# Fitting a Minibinder to an RNA 2',3'-Cyclic Phosphodiesterase

A tryptophan near the amino terminus supplied the one aromatic side chain in the site studied on the RNA 2',3'-cyclic phosphodiesterase of a Deltaproteobacteria bacterium. With it lay a helix bearing acidic and hydrophobic residues, an accessible strand and the carboxy-terminal tail. All structures and outcomes described here were computed, and none was tested in the laboratory.

Target sequence: MWRLFFAIDFPQRIRERLAQAQEDLRRRLPHKIRWVNPAQIHLTLRFLGETPEPRVEGLVSAVVEALVDVAPFEVEVSDLGAFPDWRRPRVLWAGISEGAAVLSRVHDRIEGVVRAAGWPPEKPFSPHVTLGRVKRLQGRGDIPSDIPSDFGRCRITELILHRSILTPAGPEYTPVARIPLASPSP

Starting minibinder, 63 residues: MYGEVTIERRGSVLATLDYEKRRDGSLWIEIRVARDPRASRADVRRALRILRRARRLLERRLA

Here is the predicted structure of the unmutated complex.
């Protein structure tokens, strides 16, 4: 059994800006928060959970085919938010200000593949980049209106099937497959 | 159009599939196996099963 998810990874320059936002939020919010390791910051496209290893083979192949007509595209990572809200946050995140529609199409293609393979439907997709998870609410934090929240633009050319392995130091992610979007011929 | 599928384990590339649909209508697909001594034979066989299945699907879709 492998704990798997499809994701988009970000270049180091975006991850560094997101790490700065994590530090700024840590100074402003009183809550006990488990922060995502900056090297592991990603956008989850579809969580699969515990997956029998033989099932991985069919999923990867089918997703390759399902995305063959999706071209690489630009995303812009910006804004800070919280689920459900800043008053009683459980998840702190950075948003997607450009490229969200294409990310949703990619998610929908993956969802179609995994649903056909017998996975239950997932909640509606809301593209976001998780920065931290609130462990315990403490006091009332300020709504952060003055923290820099432009994290940059990048071109998405592939998605990654990651395996998540829990260790004493937290989760570790290791790629299982890199699945390209289709580049146009020269 | 073109793309590259990569299968990995424990930080090592096991195999890749490269495809190109050329302007003359031909489809070119290449599967390459990386010989990493840390990779088990079972891992490589699984990677090849994934990529051979992907090749069949791409041939049907793009041919």
């Amino acid at each position: 059994m492998w704990r798997l998810f499809f994701a988009i990874d970000f270049p180091q320059r975006i991850r560094e800006r997101l790490a700065q936002a994590q530090e700024d939020l840590r100074r402003r919010l009183p809550h006990k928060i488990r922060w995502v390791n900056p090297a592991q910051i990603h956008l989850t496209l579809r969580f699969l959970g515990e997956t029998p290893e033989p099932r991985v083979e069919g999923l990867v192949s089918a997703v390759v085919e399902a995305l063959v007509d999706v071209a690489p595209f630009e995303v812009e990572v910006s804004d800070l938010g919280a689920f459900p809200d800043w008053r009683r946050p459980r998840v702190l995140w950075a948003g997607i200000s450009e490229g969200a529609a294409v990310l949703s199409r990619v998610h929908d293609r993956i969802e179609g593949v995994v649903r056909a393979a017998g996975w239950p439907p997932e909640k509606p997709f809301s593209p976001h980049v998780t920065l931290g998870r609130v462990k315990r609410l403490q006091g009332r934090g300020d709504i952060p209106s003055d923290i820099p929240s432009d994290f940059g633009r990048c071109r998405i050319t592939e998605l990654i099937l990651h395996r998540s392995i829990l260790t004493p130091a937290g989760p570790e992610y290791t790629p299982v497959a890199r699945i390209p979007l289709a580049s146009p011929s020269p | 159009m073109y793309g590259e599928v990569t299968i990995e384990r424990r930080g090592s590339v096991l195999a890749t599939l490269d495809y190109e649909k050329r302007r003359d209508g031909s489809l070119w697909i290449e599967i390459r196996v990386a010989r990493d001594p840390r990779a088990s034979r079972a891992d490589v066989r699984r990677a090849l099963r994934i990529l051979r299945r992907a090749r069949r699907l791409l041939e049907r879709r793009l041919a």

The binder's first strand ran alongside the target's strand and tail, with Tyr2, Thr6 and Glu8 making backbone hydrogen bonds to target Ser183, Arg178 and Val176, respectively. Its helix lay along the target helix, where Ile50, Leu58 and Leu62 covered target valines and Arg46, Arg49 and Arg61 paired with target Glu53, Glu57 and Asp69.

Each mutant was made from, and compared with, the best design up to that point, called the reference. All replacements were in the binder.

## The rim and the middle of the helix

The Arg10Asp mutant was predicted to bind the target better. Both side chains at this loop position only grazed target Thr174, so direct contacts did not explain the gain. Elsewhere, binder Asp43 no longer sat close to target Glu53, which may have eased repulsion between the two acids. This mutant became the reference.

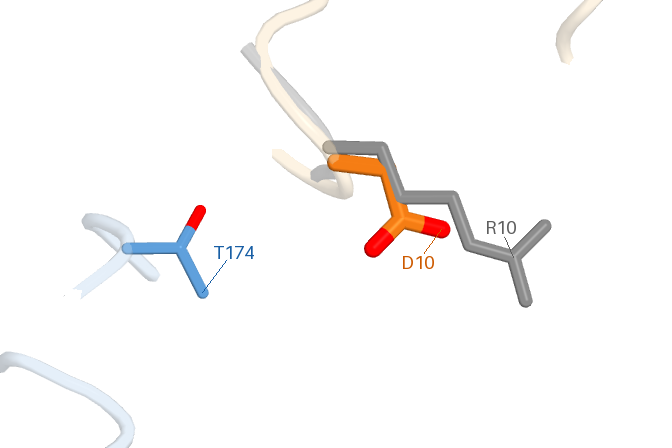
Arg10Asp beside target Thr174, with the old side chain in gray, the new in orange and the target in blue. Each close-up shows one of several predicted models, with close polar atoms joined by dashes; some don't hold up in repeat predictions, and the text doesn't count them.

For Glu20Ala, the prediction was a setback. The glutamate, on the second strand, had brushed target Ser185, whereas alanine made no lasting contact. That touch may have mattered, or alanine may have supported the strand less well. Glu20 was retained.

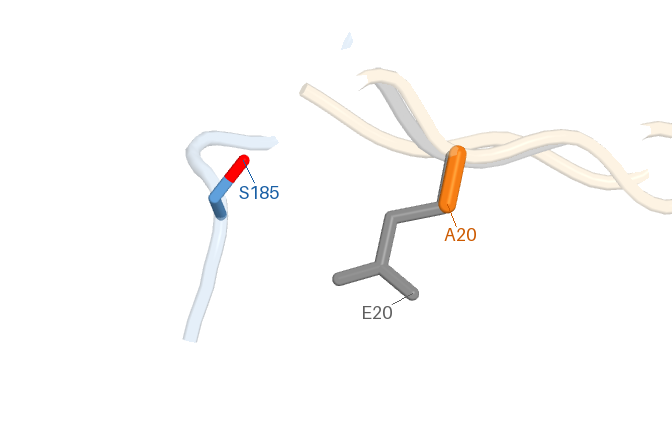
Glu20Ala near target Ser185.

Ile50Phe was expected to impair binding severely. Isoleucine had rested against target Glu57 and Val60, with a backbone hydrogen bond to target Ser61, but the mutant could not be placed reliably on the target. The rigid ring was probably too large for the space between the helices. Ile50 stayed.

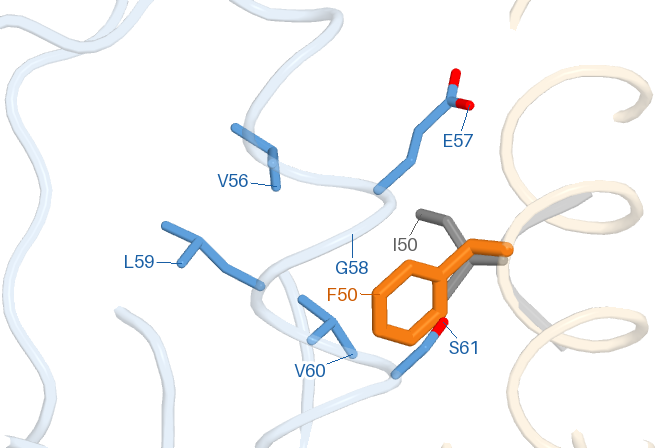
Ile50Phe laid onto the earlier design's pose, with target residues Val56 through Ser61.

## The paired strand and the helix face

The Glu4Lys mutant bound better in the prediction. Both residues, on the first strand, made only glancing contact with target Arg178 and Pro180. Binder Arg53 settled against target Gly58, while binder Tyr19 and Leu58 lost their close fit to target Val68. These mixed changes offered no clear cause for the gain. Lys4 joined Asp10 in the reference.

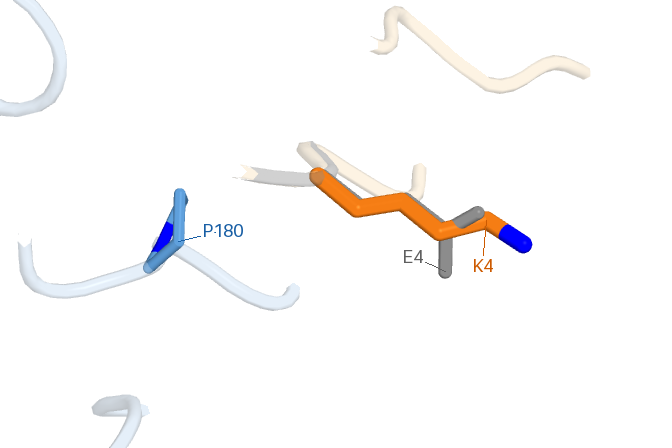
Glu4Lys beside target Pro180.

For Ile7Val, Leu58Lys and Arg61Ile together, the computed result was a large setback. Ile7 had lain against target Ala177 and Leu58 against target Val64, while Arg61 had covered target Val68 and formed salt bridges to Glu65 and Asp69 beside it. The mutant adopted a different pose, in which none of the new residues held a steady contact. A charge facing a hydrophobic patch, lost ion pairs and a shorter strand side chain could each have contributed. None of the replacements was kept.

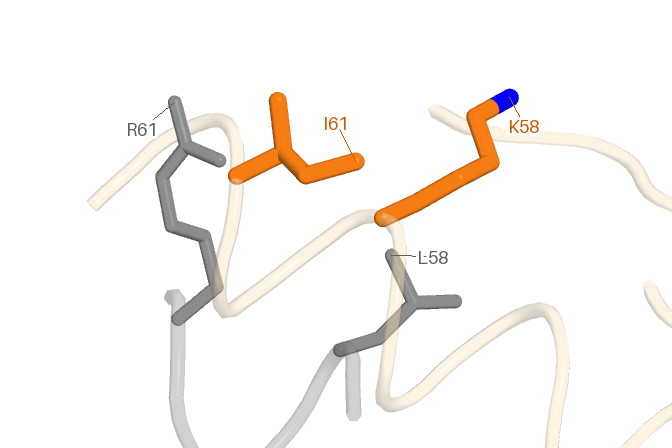
Arg61Ile and Leu58Lys, with the old binder laid onto the new pose.

Met1Leu, Thr6Glu and Arg53His were together predicted to impair binding. Leu1 preserved the contacts with target Ala182 and Ser185, and Glu6 kept the backbone pairing with target Arg178 while adding a salt bridge to it. His53 hydrogen-bonded to target Ser61 but no longer reached Gly58, and binder Arg49 stopped resting on target Glu57. Looser contact between the helices may have outweighed the new polar bonds, although no single replacement could be blamed. The reference stood.

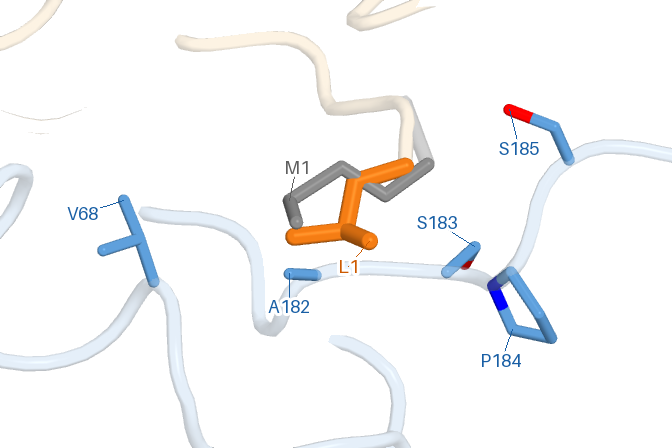
Met1Leu among target Val68, Ala182, Ser183, Pro184 and Ser185.

The Lys4Arg mutant was expected to bind about as well as the reference. Arginine kept the positive charge and the same faint contact with target Arg178 and Pro180. A backbone hydrogen bond between binder Lys21 and target Ser185 appeared without evident benefit, and Lys4 remained.

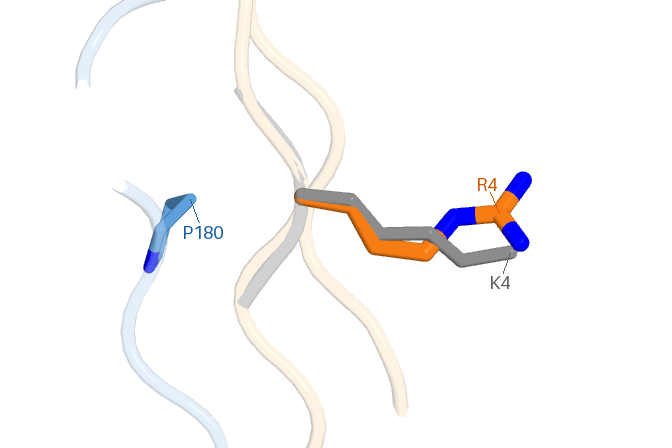
Lys4Arg beside target Pro180.

## The two ends of the interface

Arg23Pro amounted to a neutral change in predicted binding. This loop arginine had only skimmed Pro186, the target's last residue, and proline made no persistent contact. The loop apparently tolerated a stiffer backbone, but the replacement was not adopted.

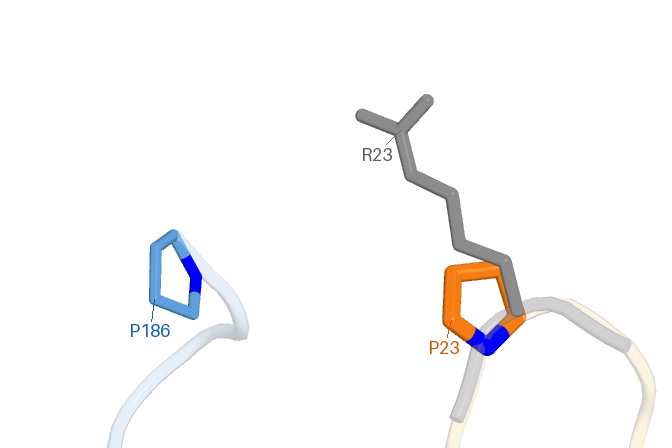
Arg23Pro near target Pro186.

Arg46Val made no appreciable difference to computed binding. At this position early in the helix, valine kept the contact with target Glu57 and gave up the salt bridge to target Glu53. Binder Arg9 also ceased to lie near the like-charged target Arg163. Either the changes offset each other or the bridge was worth little, as is common for ion pairs exposed to water. The reference was unchanged.

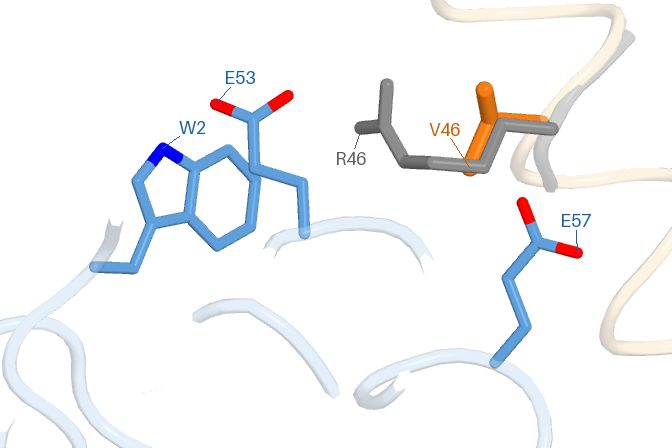
Arg46Val with target Trp2, Glu53 and Glu57.

The Met1Ile mutant was modelled as binding about equally well. Isoleucine, like methionine, leaned on target Ala182 and made a backbone hydrogen bond to target Ser185. Neither interaction seemed to require methionine's length or flexibility. Met1 was left in place.

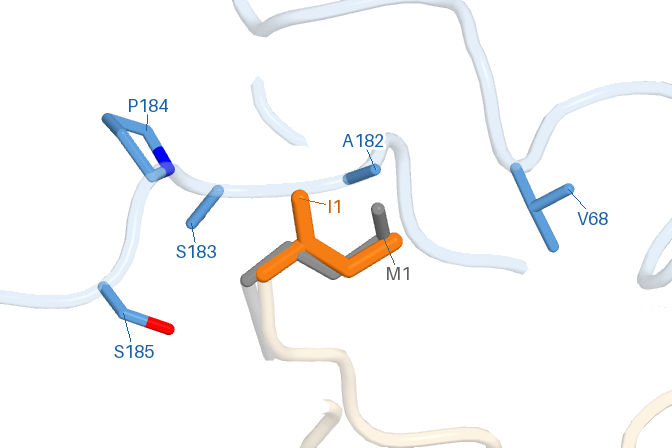
Met1Ile with target Val68 and Ala182 through Ser185.

For Arg23Gln, the prediction was a neutral change. Glutamine lost the slight contact with target Pro186, and the salt bridge between binder Arg9 and target Glu53 also disappeared. Neither appeared essential, and the reference was retained.

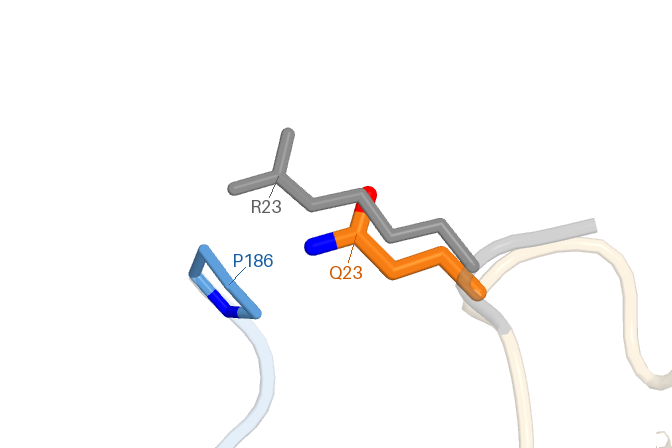
Arg23Gln near target Pro186.

Arg23Lys was expected to leave binding much as it was. Lysine brushed target Ser185 and Pro186, while binder Arg46 lost its salt bridge to target Glu53. Since proline, glutamine and lysine all served about as well as arginine, the side chain at position 23 probably contributed little. Arg23 stayed.

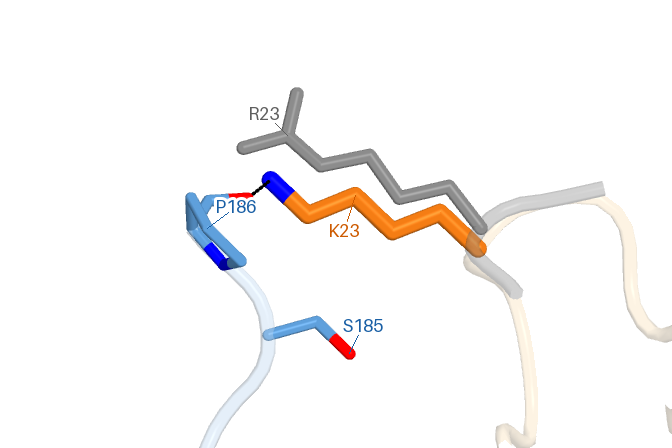
Arg23Lys near target Ser185 and Pro186.

## Across the sheet and the helix

The mutant combining Lys4Arg, Tyr19Phe and Arg46Trp was predicted to bind better. Arg4 remained at the fringe of target Arg178 and Pro180. On the second strand, Tyr19 had only grazed target Val68, Pro180 and Ala182, whereas Phe19, lacking the hydroxyl, fitted closely against them. Trp46 exchanged arginine's contacts with target Glu53 and Glu57 for a hydrophobic patch formed by target Trp2, Val56 and Val176.

Elsewhere, binder Leu58 regained target Val68, binder Lys21 bonded to target Ser185, and binder Arg9 no longer lay near target Arg163. Binder Glu8 rested less closely on target Arg178, and binder Ile50 lost its hydrogen bond to target Ser61. Because Lys4Arg alone had been neutral, the gain probably came from burying nonpolar surface under one or both new rings, though their shares could not be separated. All three replacements entered the reference.

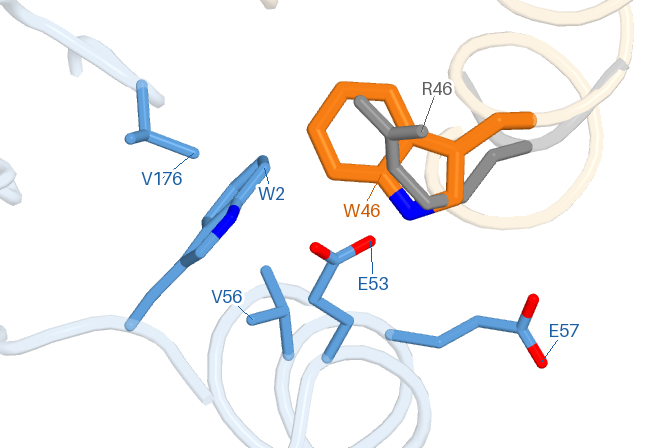
Arg46Trp with target Trp2, Glu53, Val56, Glu57 and Val176.

For Ile7Val, Phe19Asp and Ala54Asn together, the prediction was a severe setback. No dependable binding arrangement emerged. In the reference, Ile7 had met target Ala177, Phe19 had covered target Val68, Pro180 and Ala182, and Ala54 had sat against target Ser61. Aspartate would be costly to bury on a nonpolar surface, asparagine might crowd the helices, and valine might leave a gap, but these effects were not isolated. The mutant was discarded.

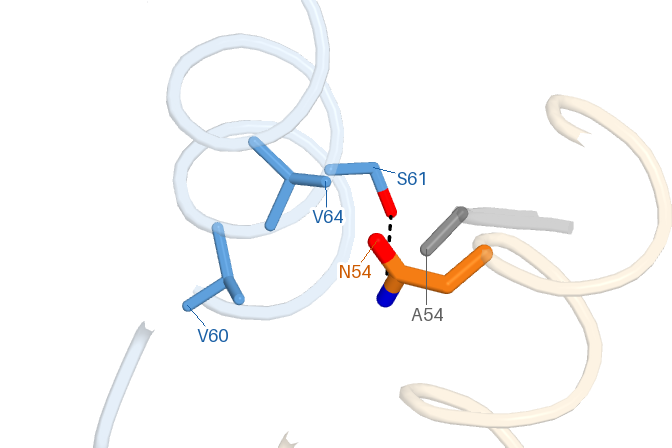
Ala54Asn with target Val60, Ser61 and Val64.

Arg4Glu made little difference to predicted binding. Glutamate touched target Arg178 and Pro180 as lightly as arginine had, and binder Trp46 gained contact with target Glu57. Restoring the original acid at no evident cost argued against a simple need for positive charge here. The earlier gain from Glu4Lys may have depended on the surrounding sequence. Arg4 was kept.

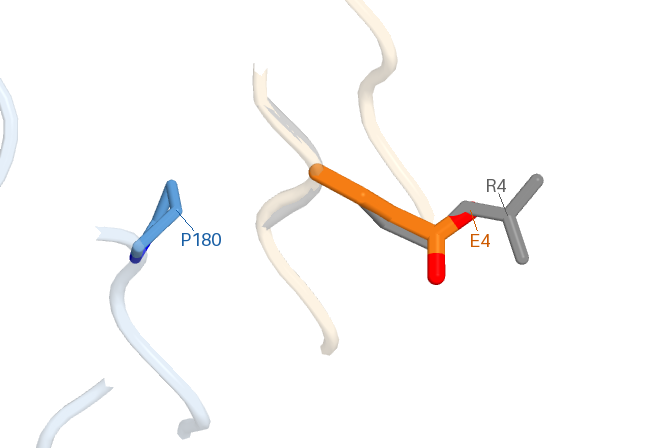
Arg4Glu beside target Pro180.

The mutant carrying Tyr2Gly, Arg9Lys and Trp28His was computed to bind about equally well. Gly2 lost tyrosine's contact surface with target Ser183 and Pro184 but preserved the backbone hydrogen bond to Ser183. Lys9 still lay against target Trp2, without the salt bridge to target Glu53, and position 28, on the third strand, had no steady contact in either form. Binder Met1 reached target Val68 as binder Phe19 loosened from target Pro180 and Ala182. Backbone pairing may have mattered more than the ring at position 2, although compensation was possible. The reference stood.

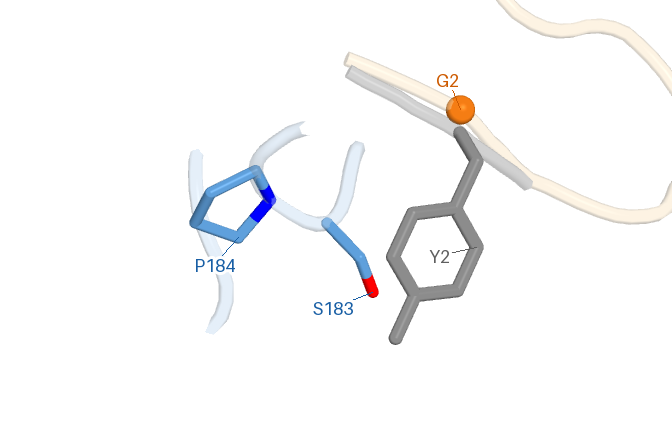
Tyr2Gly beside target Ser183 and Pro184.

## The carboxy-terminal turns of the helix

Leu57Gln was, by prediction, a neutral change. Glutamine lay against target Ser61 and Glu65 just as leucine had, and binder Arg53 gained a salt bridge to target Glu57. With polar neighbours, position 57 apparently accepted either kind of side chain. Leu57 remained.

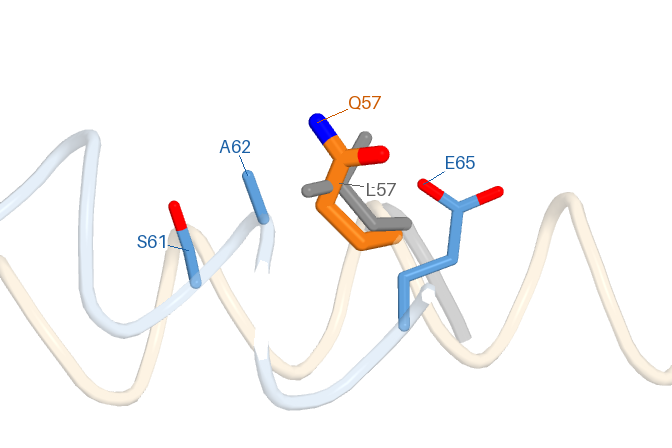
Leu57Gln with target Ser61, Ala62 and Glu65.

Arg61His was not expected to change binding appreciably. Histidine kept contact with target Glu65 and Val68 and hydrogen-bonded to Glu65, whose backbone arginine had engaged. It gave up both the salt bridge to target Asp69 and an unfavorable approach to target Arg109, changes that may have cancelled. Binder Arg23 also bonded to the backbone of target Ser185, and binder Arg53 paired with target Glu57. Arg61 was retained.

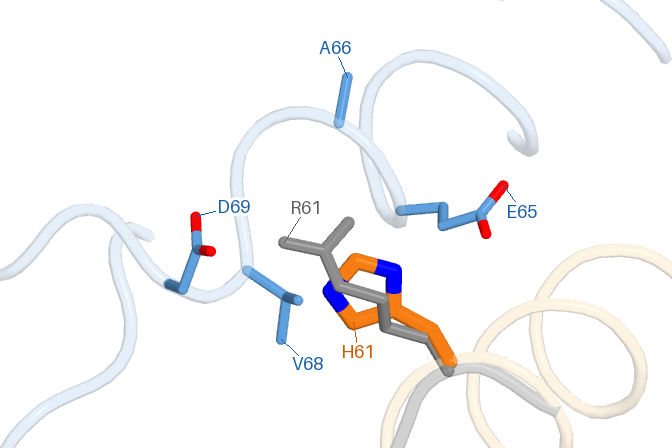
Arg61His with target Glu65, Ala66, Val68 and Asp69.

## The interface as a whole

The best design carried Glu4Arg, Arg10Asp, Tyr19Phe and Arg46Trp relative to the start. It was predicted to bind far better than the starting minibinder, and its interface was modelled with confidence.

Final sequence: MYGRVTIERDGSVLATLDFEKRRDGSLWIEIRVARDPRASRADVRWALRILRRARRLLERRLA

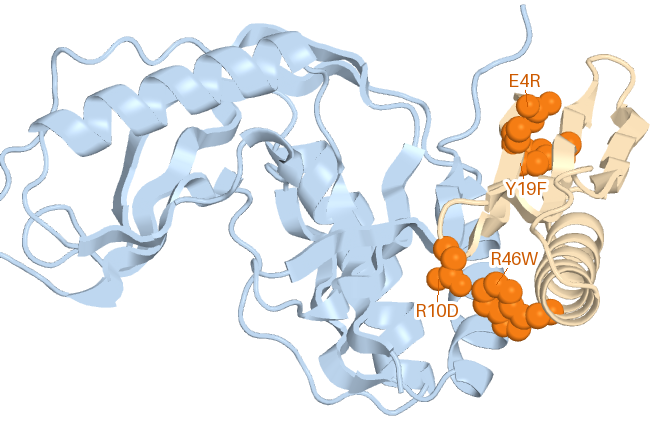
The final complex, with the target in pale blue, the binder in pale orange and side chains that differ from the start as orange spheres.

The predictions favored a binder that paired its backbone with the target's strand and tail through positions 2, 6 and 8, and covered the adjoining nonpolar surface with Val5, Ile7, Ile50, Leu58 and Leu62. They also favored, in combination, phenylalanine at position 19 against target Val68, Pro180 and Ala182, and tryptophan at position 46 against target Trp2, Val56 and Val176. Where the helices met, the best design kept a branched aliphatic residue at binder position 50 and a small one at 54.

At the binder's rim, aspartate was preferred to arginine at position 10 and glutamate to alanine at 20, for uncertain reasons. Positions 1, 23, 57 and 61 each accepted a different side chain, position 4 showed no consistent charge preference, and several salt bridges seemed individually dispensable.

The clearest thing to avoid was a bulky ring at position 50. The predictions also disfavored combinations that shortened Ile7 and put a charge at position 19 or 58, although other replacements accompanied both. Overall, they favored intact strand pairing and closely fitted hydrophobic side chains over additional ion pairs.